The target is a response regulator receiver domain-containing protein from Daejeonella.

Target sequence: MTGTNNKRILIVDDNEDISQVVGMVLSDKGYDVHSHSTGADIISTVLNVNPDLILMDIMLGEYDGRELCTMLKDNEETSEIPILLVSGAHDLHPKQNRADGFISKPFDIDYLLLRVARTIN

Starting nanobody, numbered sequentially along the chain: QVQLQESGGGLVQPGGSLRLSCAASGSVSRKNVLGWYRQDPGKGRELVALIGASGLTAYAGSVKGRFTISRDNAKNTVYLEMSSLKPEDTAVYYCNAYRLISSGGSDNFWGQGTQVTVSS

A model of the two together, with the target as the first chain:
Amino acid sequence: MTGTNNKRILIVDDNEDISQVVGMVLSDKGYDVHSHSTGADIISTVLNVNPDLILMDIMLGEYDGRELCTMLKDNEETSEIPILLVSGAHDLHPKQNRADGFISKPFDIDYLLLRVARTIN
Amino acid sequence: QVQLQESGGGLVQPGGSLRLSCAASGSVSRKNVLGWYRQDPGKGRELVALIGASGLTAYAGSVKGRFTISRDNAKNTVYLEMSSLKPEDTAVYYCNAYRLISSGGSDNFWGQGTQVTVSS
Repeated sequence: MTGTNNKRILIVDDNEDISQVVGMVLSDKGYDVHSHSTGADIISTVLNVNPDLILMDIMLGEYDGRELCTMLKDNEETSEIPILLVSGAHDLHPKQNRADGFISKPFDIDYLLLRVARTIN
Repeated sequence: QVQLQESGGGLVQPGGSLRLSCAASGSVSRKNVLGWYRQDPGKGRELVALIGASGLTAYAGSVKGRFTISRDNAKNTVYLEMSSLKPEDTAVYYCNAYRLISSGGSDNFWGQGTQVTVSS
């Protein structure tokens, strides 16, 4: 059990209800879940958490998760961390980002878990 | 001294319906995610459904379309409406309260469980 429960996921979403629900689903599967409710200080947050996967909402108030994704991919210390972007609007410009994938809202438990598992491994 | 008290379990025929209730008291807050798990003897538990503080829901694929989770924040109570029940739904159902902690980790609280038996 402990061997399959080492992977760490950072959820970046300013909607607390989404972070808590997604956190419960992922924690149930043994992931070590952390959350950050803003785009502020994203580089330092990612370095402190040291996640194996980032779930990044595109609409983060005054921040755009696609721009934060680019920022993380341009930083040598964070560039190797896979990022899944989450939003209902991301289909408009899929080629303009360096994310490892997208998850459209709304989604169900099985779809979320499948996408996370395929990306984090 | 958290108390999660399940009720509403019982014996039902296939195709039948049941409503489970879970009343939360003590340290469980309206900000917790509330949920239902189920477990057969000798097996791991399975997440069935959960509901966030503002009503966001999620369901396991095996119950989607047949079960409905809801909460009454004034009573700090969560419900599971189960319909079109199958023998495979036979299990002990556990109420759960969850909260992701900002510094990492989580709080989890569990009820004692209520038996649901679907007899074919």

All structures and binding effects described here are computed predictions rather than measurements.

## Mutant 1

What does Y98K do in the binder's CDR3?

Result: It is predicted to be tolerated, with no clear gain, so the starting design remains the current lead. Tyr98 lies against target Gly23, Met24 and Ser27, hydrogen bonding to Ser27 and the Gly23 backbone. Lysine keeps only the Met24 contact. New backbone hydrogen bonds from CDR2 may offset the loss.

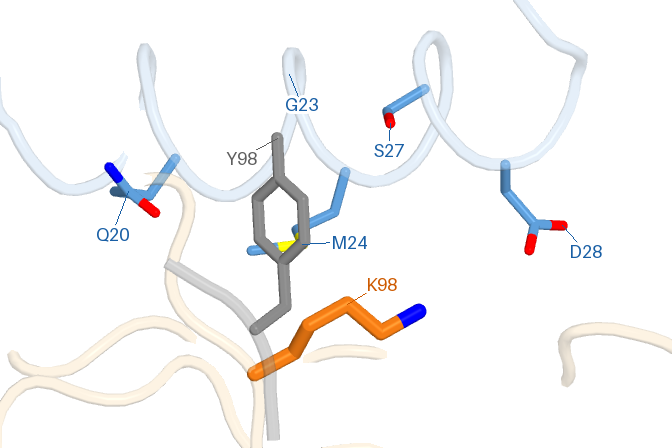
Y98K beside target Gly23, Met24 and Ser27, with the old side chain gray, the new one orange and target residues blue. Here and below, any dashes link polar atoms that lie close in one sampled model; some don't hold up in repeat predictions, and the text doesn't count them.

## Mutant 2

How does L50M+G52L+Y98V fare?

Result: It is predicted to be severely damaging, and no reliable binding position emerges. In the current lead, Leu50 rests on target Val21 and Met24, while Gly52 grazes target Asp17 and Val21. Added bulk could crowd this helix, but the effects of the three edits cannot be separated.

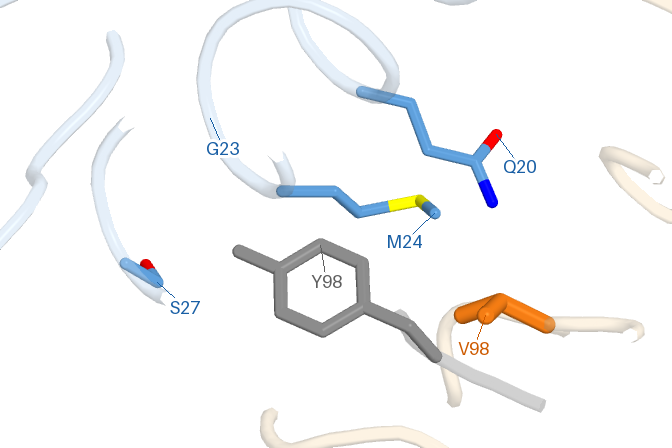
Y98V near target Gln20, Gly23, Met24 and Ser27.

## Mutant 3

Does S106T in CDR3 matter?

Result: Predicted binding is essentially unchanged, and the edit is not kept. Binder Ser106 has no consistent partner, and threonine only brushes target Ser27, leaving its extra methyl group little to do.

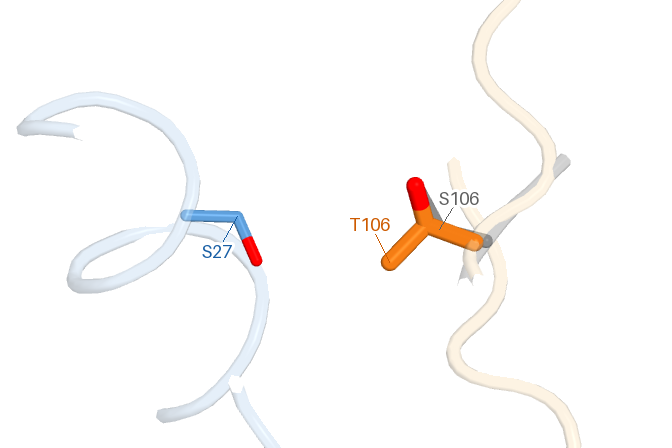
S106T near target Ser27.

## Mutant 4

What follows from Y59I in CDR2?

Result: The mutant comes out level in the prediction and is set aside. Tyrosine and isoleucine both make only glancing contact with target Ile109, which suggests that this side chain contributes little.

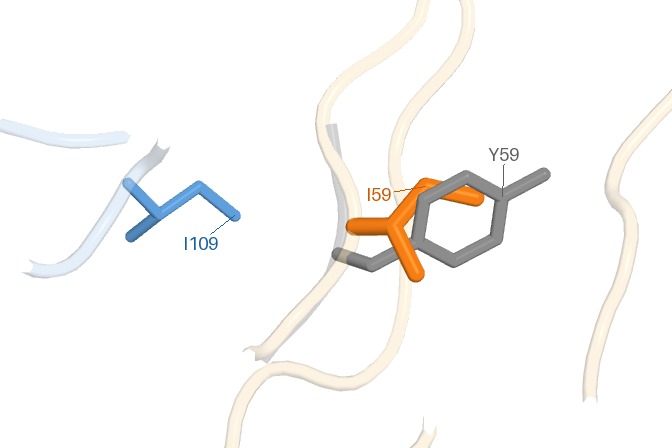
Y59I beside target Ile109.

## Mutant 5

How does V33L+A58G+L100R compare with the current lead?

Result: It is predicted to bind far more weakly. Binder Leu33 keeps target Val21 and Met24 but loses Gln20, and Gly58 lacks the methyl group that alanine sets against target Ile109. Arg100 gives up leucine's backbone hydrogen bond to target Gln20 and its contact with target Val33. Hydrogen bonds to target Asp17 and Asp28 also disappear, so no single loss can be blamed.

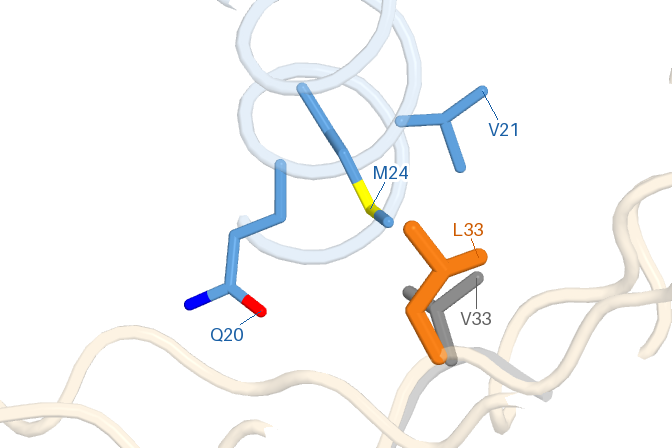
V33L near target Gln20, Val21 and Met24, with the old binder superimposed on the new pose.

## Mutant 6

What happens with G52Y+L100T+G105L?

Result: The combination is predicted to destabilize the complex greatly, leaving the binder's placement uncertain. A ring replacing binder Gly52 may collide with target Asp17 and Val21, although the two CDR3 edits could also contribute.

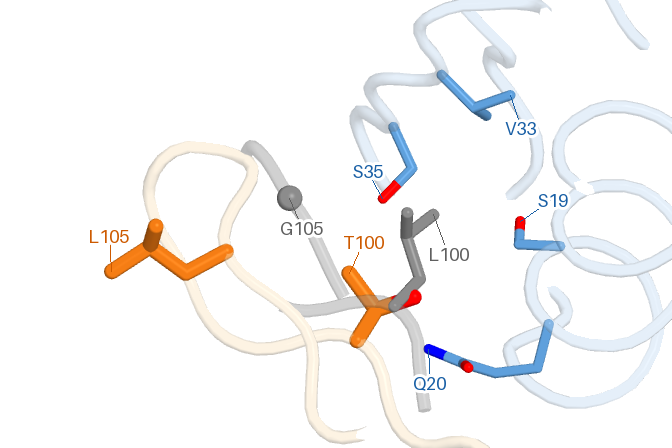
L100T and G105L near target Gln20, Val33 and Ser35, with the mutant superimposed on the earlier pose.

## Mutant 7

What is the effect of Y98N in CDR3?

Result: It is predicted to bind more tightly and becomes the current lead. Asn98 retains only target Met24, while binder Leu100 gains contacts with target Gly23 and Met24, and binder Gly55 adds a backbone hydrogen bond to target Asp17. Binder Tyr37 loses target Met24 and Asp28. A shorter side chain may let Leu100 settle against the helix, though lysine produces similar contacts without a gain, so the explanation is incomplete.

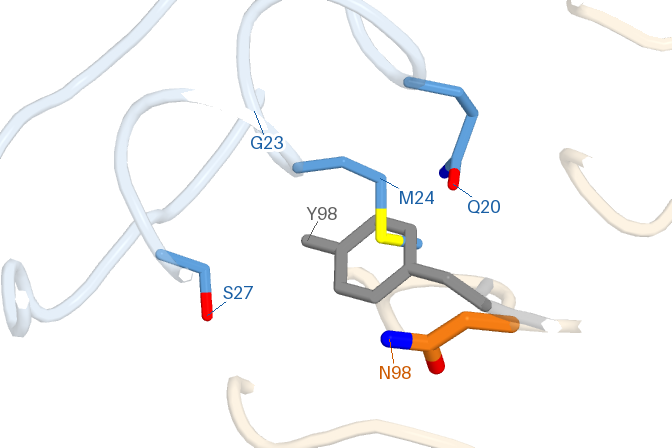
Y98N beside target Gly23, Met24 and Ser27.

## Mutant 8

What does G52L do on its own?

Result: It comes out behind the current lead in the prediction. Leu52 presses on target Asp17 and Val21, but binder Ala53 and Ser54 lose their backbone hydrogen bonds to Asp17. New hydrogen bonds elsewhere do not make up the difference. Glycine probably allows CDR2 a close approach that a bulky side chain obstructs.

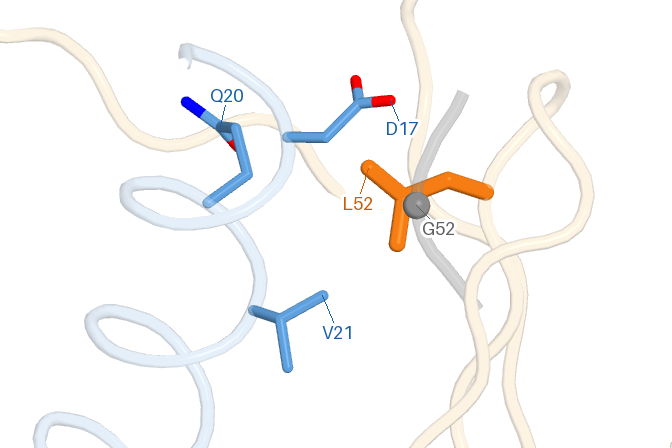
G52L against target Asp17, Gln20 and Val21.

## Mutant 9

Where does S54Y+L56I+L100Q stand?

Result: It is predicted to be tolerated but is not carried forward. All three binder positions keep their backbone hydrogen bonds. Ile56 loses target Val21, and Gln100 loses target Gly23 and Met24. New contacts from binder Leu47 and Tyr59 to target Ile109 may compensate.

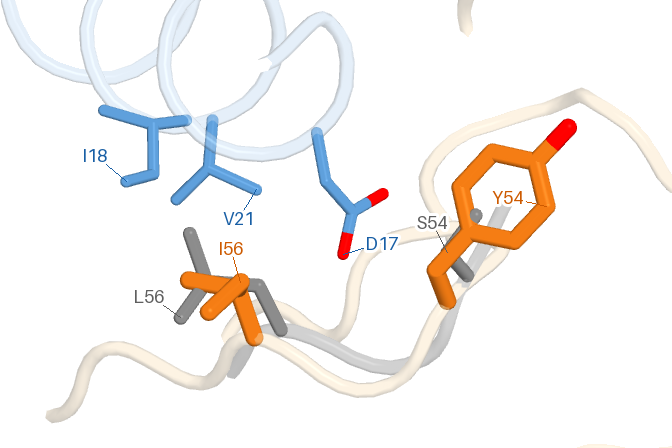
L56I and S54Y near target Asp17, Ile18 and Val21.

## Mutant 10

How does the complex respond to R99Q in CDR3?

Result: Predicted binding holds steady, and the current lead stays. Neutral glutamine cannot form arginine's salt bridge with target Glu16. Either that charge pair is worth little, or new hydrogen bonds to target Asp17 and Ser35 balance its loss.

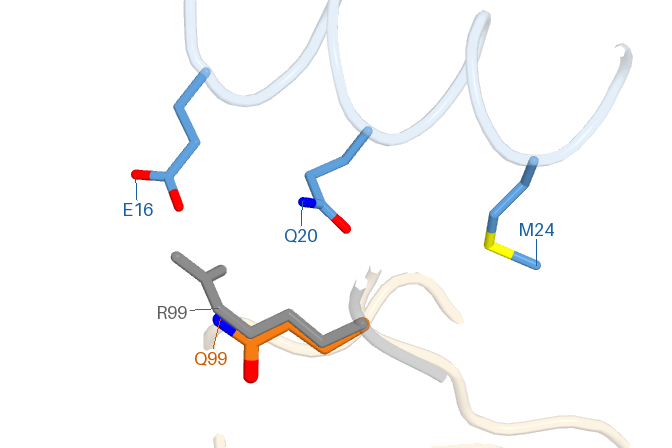
R99Q near target Glu16, Gln20 and Met24.

## Mutant 11

What comes of S54A in CDR2?

Result: The edit is neutral in the prediction and is not kept. Like serine, alanine touches target Asp17 and hydrogen bonds to it through the backbone, so the hydroxyl appears dispensable.

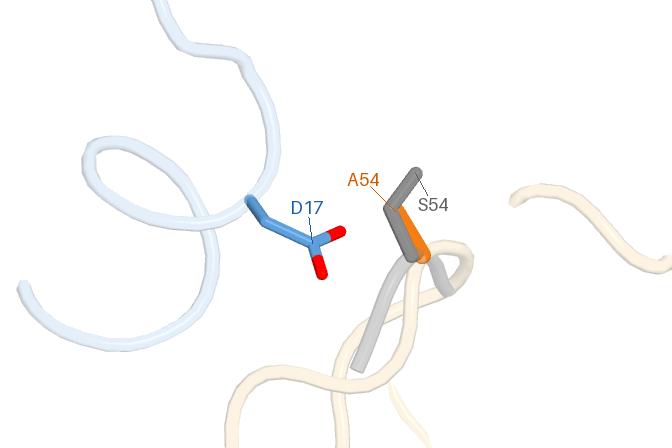
S54A beside target Asp17.

## Mutant 12

How does S54Y+L56E+S102L perform?

Result: It is predicted to bind about as well as the current lead, which stays. Binder Tyr54 and Glu56 preserve their backbone hydrogen bonds to target Asp17, perhaps explaining why a nearby negative charge is accepted. Glu56 loses target Val21, and binder Leu102 finds no lasting partner. Contacts with target Ile109 increase, while the salt bridge from binder Lys64 to target Asp108 disappears.

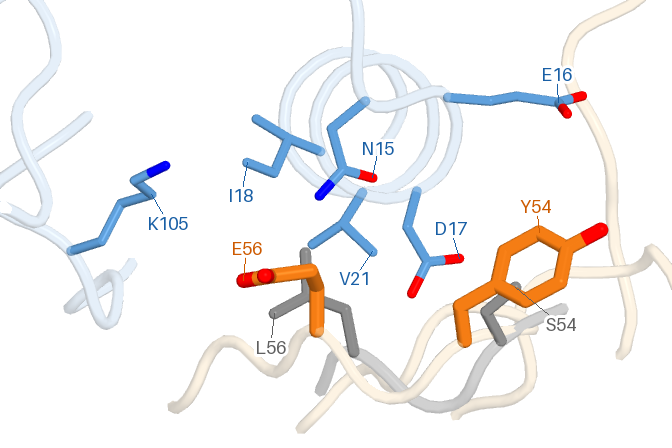
L56E and S54Y near target Asp17, Ile18 and Val21.

## Mutant 13

What does L50K+G52P+L100F do?

Result: It falls far behind in the prediction, with no dependable docking arrangement. Lys50 would bring charge to the nonpolar target Val21 and Met24, proline could distort CDR2, and Phe100 may be too bulky beside target Gly23. Any of these could be responsible.

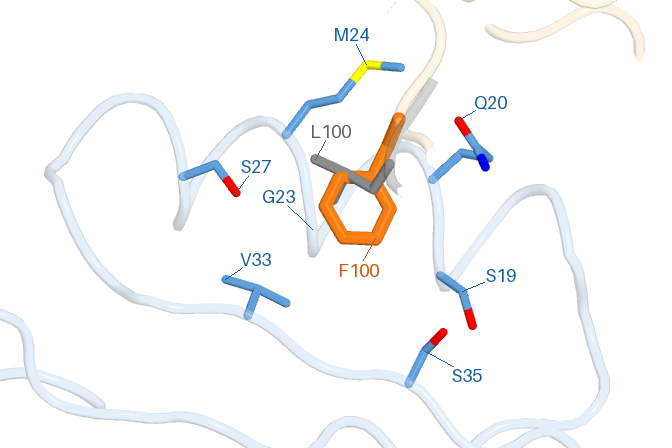
L100F near target Gln20, Gly23, Met24 and Val33.

## Mutant 14

What is the outcome of L56K+A58Y+L100F?

Result: These edits are predicted to be highly damaging, and the binder cannot be placed with confidence. They replace side chains that fit against target Ile18 and Val21, Ile109, and Gly23 and Met24, respectively. L100F is shared with the previous mutant but is never tested alone, so its role remains uncertain.

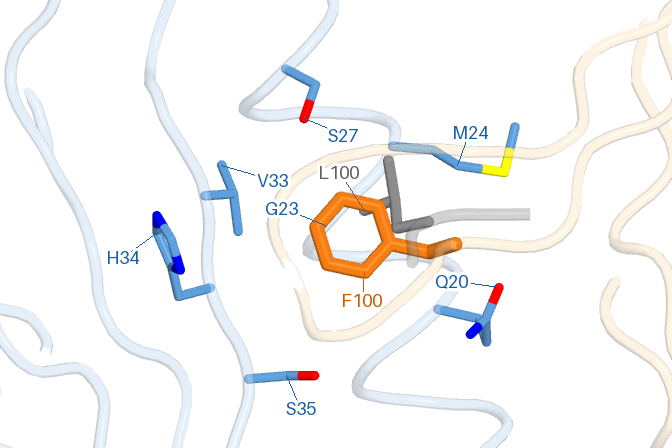
L100F near target Gly23, Met24, Val33 and His34.

## Mutant 15

How does V33T+A58M+G104S compare?

Result: It is predicted to stabilize the complex, and all three edits join the current lead. Where binder Ala58 reaches only target Ile109, Met58 also reaches Val21, Val25, Phe107, Asp108 and Leu112. A long, flexible, nonpolar side chain suits this largely hydrophobic pocket between helices. Binder Leu47 and the Tyr59 backbone also engage target Ile109, though the salt bridge to target Asp108 is lost.

Binder Thr33 keeps target Met24 but loses Gln20 and Val21, and Ser104 makes no persistent contact. Methionine is thus the likeliest contributor, but no mutant isolates it.

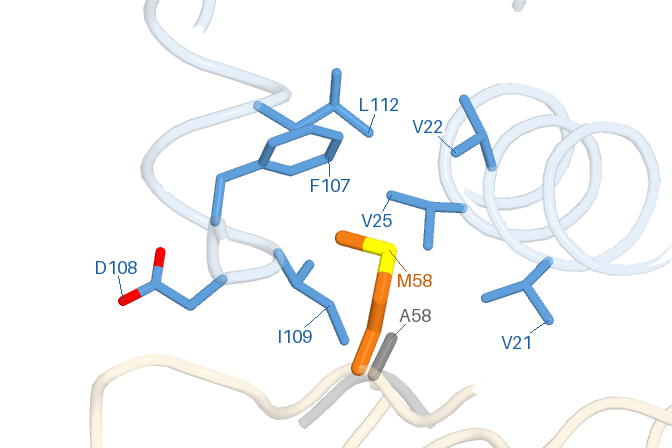
A58M among target Val21, Val25, Phe107, Ile109 and Leu112.

## Mutant 16

What follows from L56T in CDR2?

Result: It is predicted to be advantageous and is carried into the current lead. Threonine preserves leucine's contacts with target Asp17, Ile18 and Val21, including the backbone hydrogen bond, and adds a side-chain hydrogen bond to Asp17. A hydroxyl paired with a methyl group plausibly suits this boundary between charged and nonpolar surface.

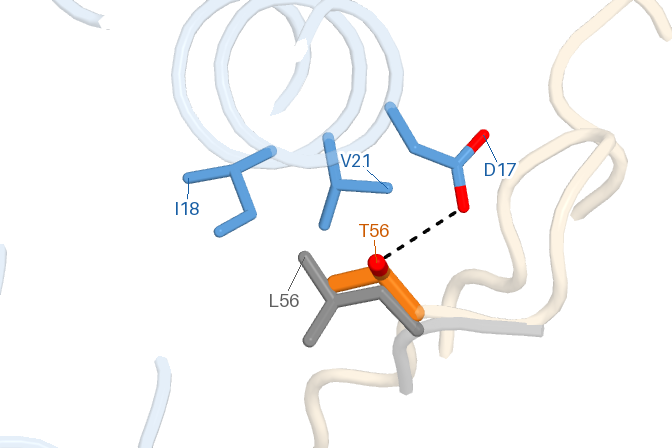
L56T beside target Asp17, Ile18 and Val21.

## Mutant 17

What happens with L50S in CDR2?

Result: The mutant is predicted to bind more weakly and is dropped. Leucine covers target Val21 and Met24, which the small, polar serine hardly reaches. The lost hydrophobic contact apparently outweighs a restored hydrogen bond from binder Tyr37 to target Asp28.

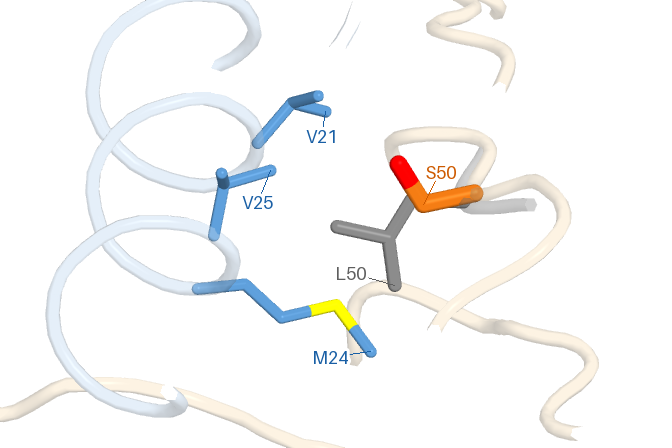
L50S near target Val21, Met24 and Val25.

## Mutant 18

How does S54G+N98W+G105D fare?

Result: It comes out far behind in the prediction, and the binder sits differently. Binder residue 54 moves from target Asp17 to Asp110, and residue 98 from target Met24 to Val21 and Ile109, while residue 105 remains unengaged. Tryptophan may not fit the earlier arrangement, but the other edits cannot be excluded.

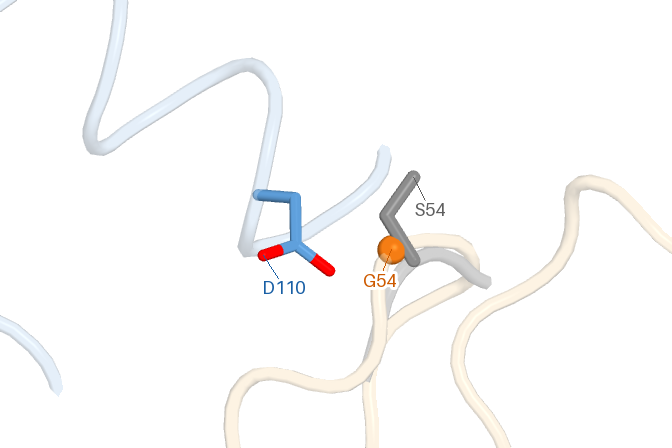
S54G near target Asp110, with the old binder superimposed on the new pose.

## What the target wants

The best design carries V33T+L56T+A58M+Y98N+G104S and is predicted to bind far more tightly than the start, with a confidently modelled interface.

Final sequence: QVQLQESGGGLVQPGGSLRLSCAASGSVSRKNTLGWYRQDPGKGRELVALIGASGTTMYAGSVKGRFTISRDNAKNTVYLEMSSLKPEDTAVYYCNANRLISSSGSDNFWGQGTQVTVSS

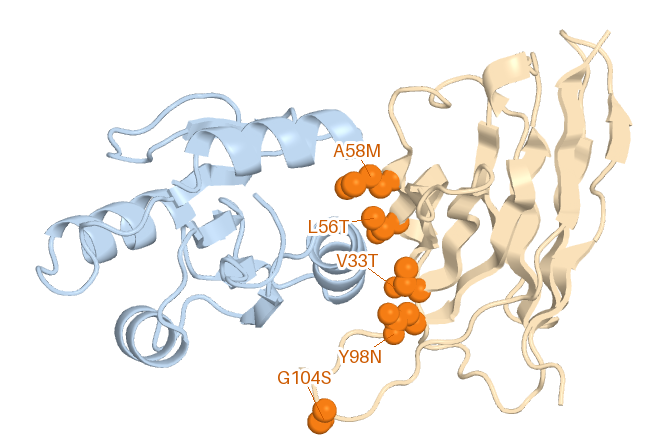
The final complex, with the target pale blue, the binder pale orange and side chains that differ from the start as orange spheres.

The predictions favor a binder whose CDR2 backbone, from residues 53 to 56, hydrogen bonds to target Asp17. Glycine at 52 appears to leave room for this, threonine at 56 adds a further bond, and the side chain at 54 can vary.

On the target's hydrophobic face, they favor binder Leu50 over target Val21 and Met24, and probably methionine at 58 in the pocket by target Phe107, Ile109 and Leu112. In CDR3, compact asparagine does best among the residues tried at 98, with Leu100 lying along the target helix and its backbone bonded to target Gln20. The salt bridge to target Glu16 appears optional.

The predictions argue against bulk at binder position 52 and a small polar residue at 50. Less certainly, since the evidence comes from combined edits, they also disfavor lysine at 50, tryptophan at 98 and aromatic rings at 58 or 100.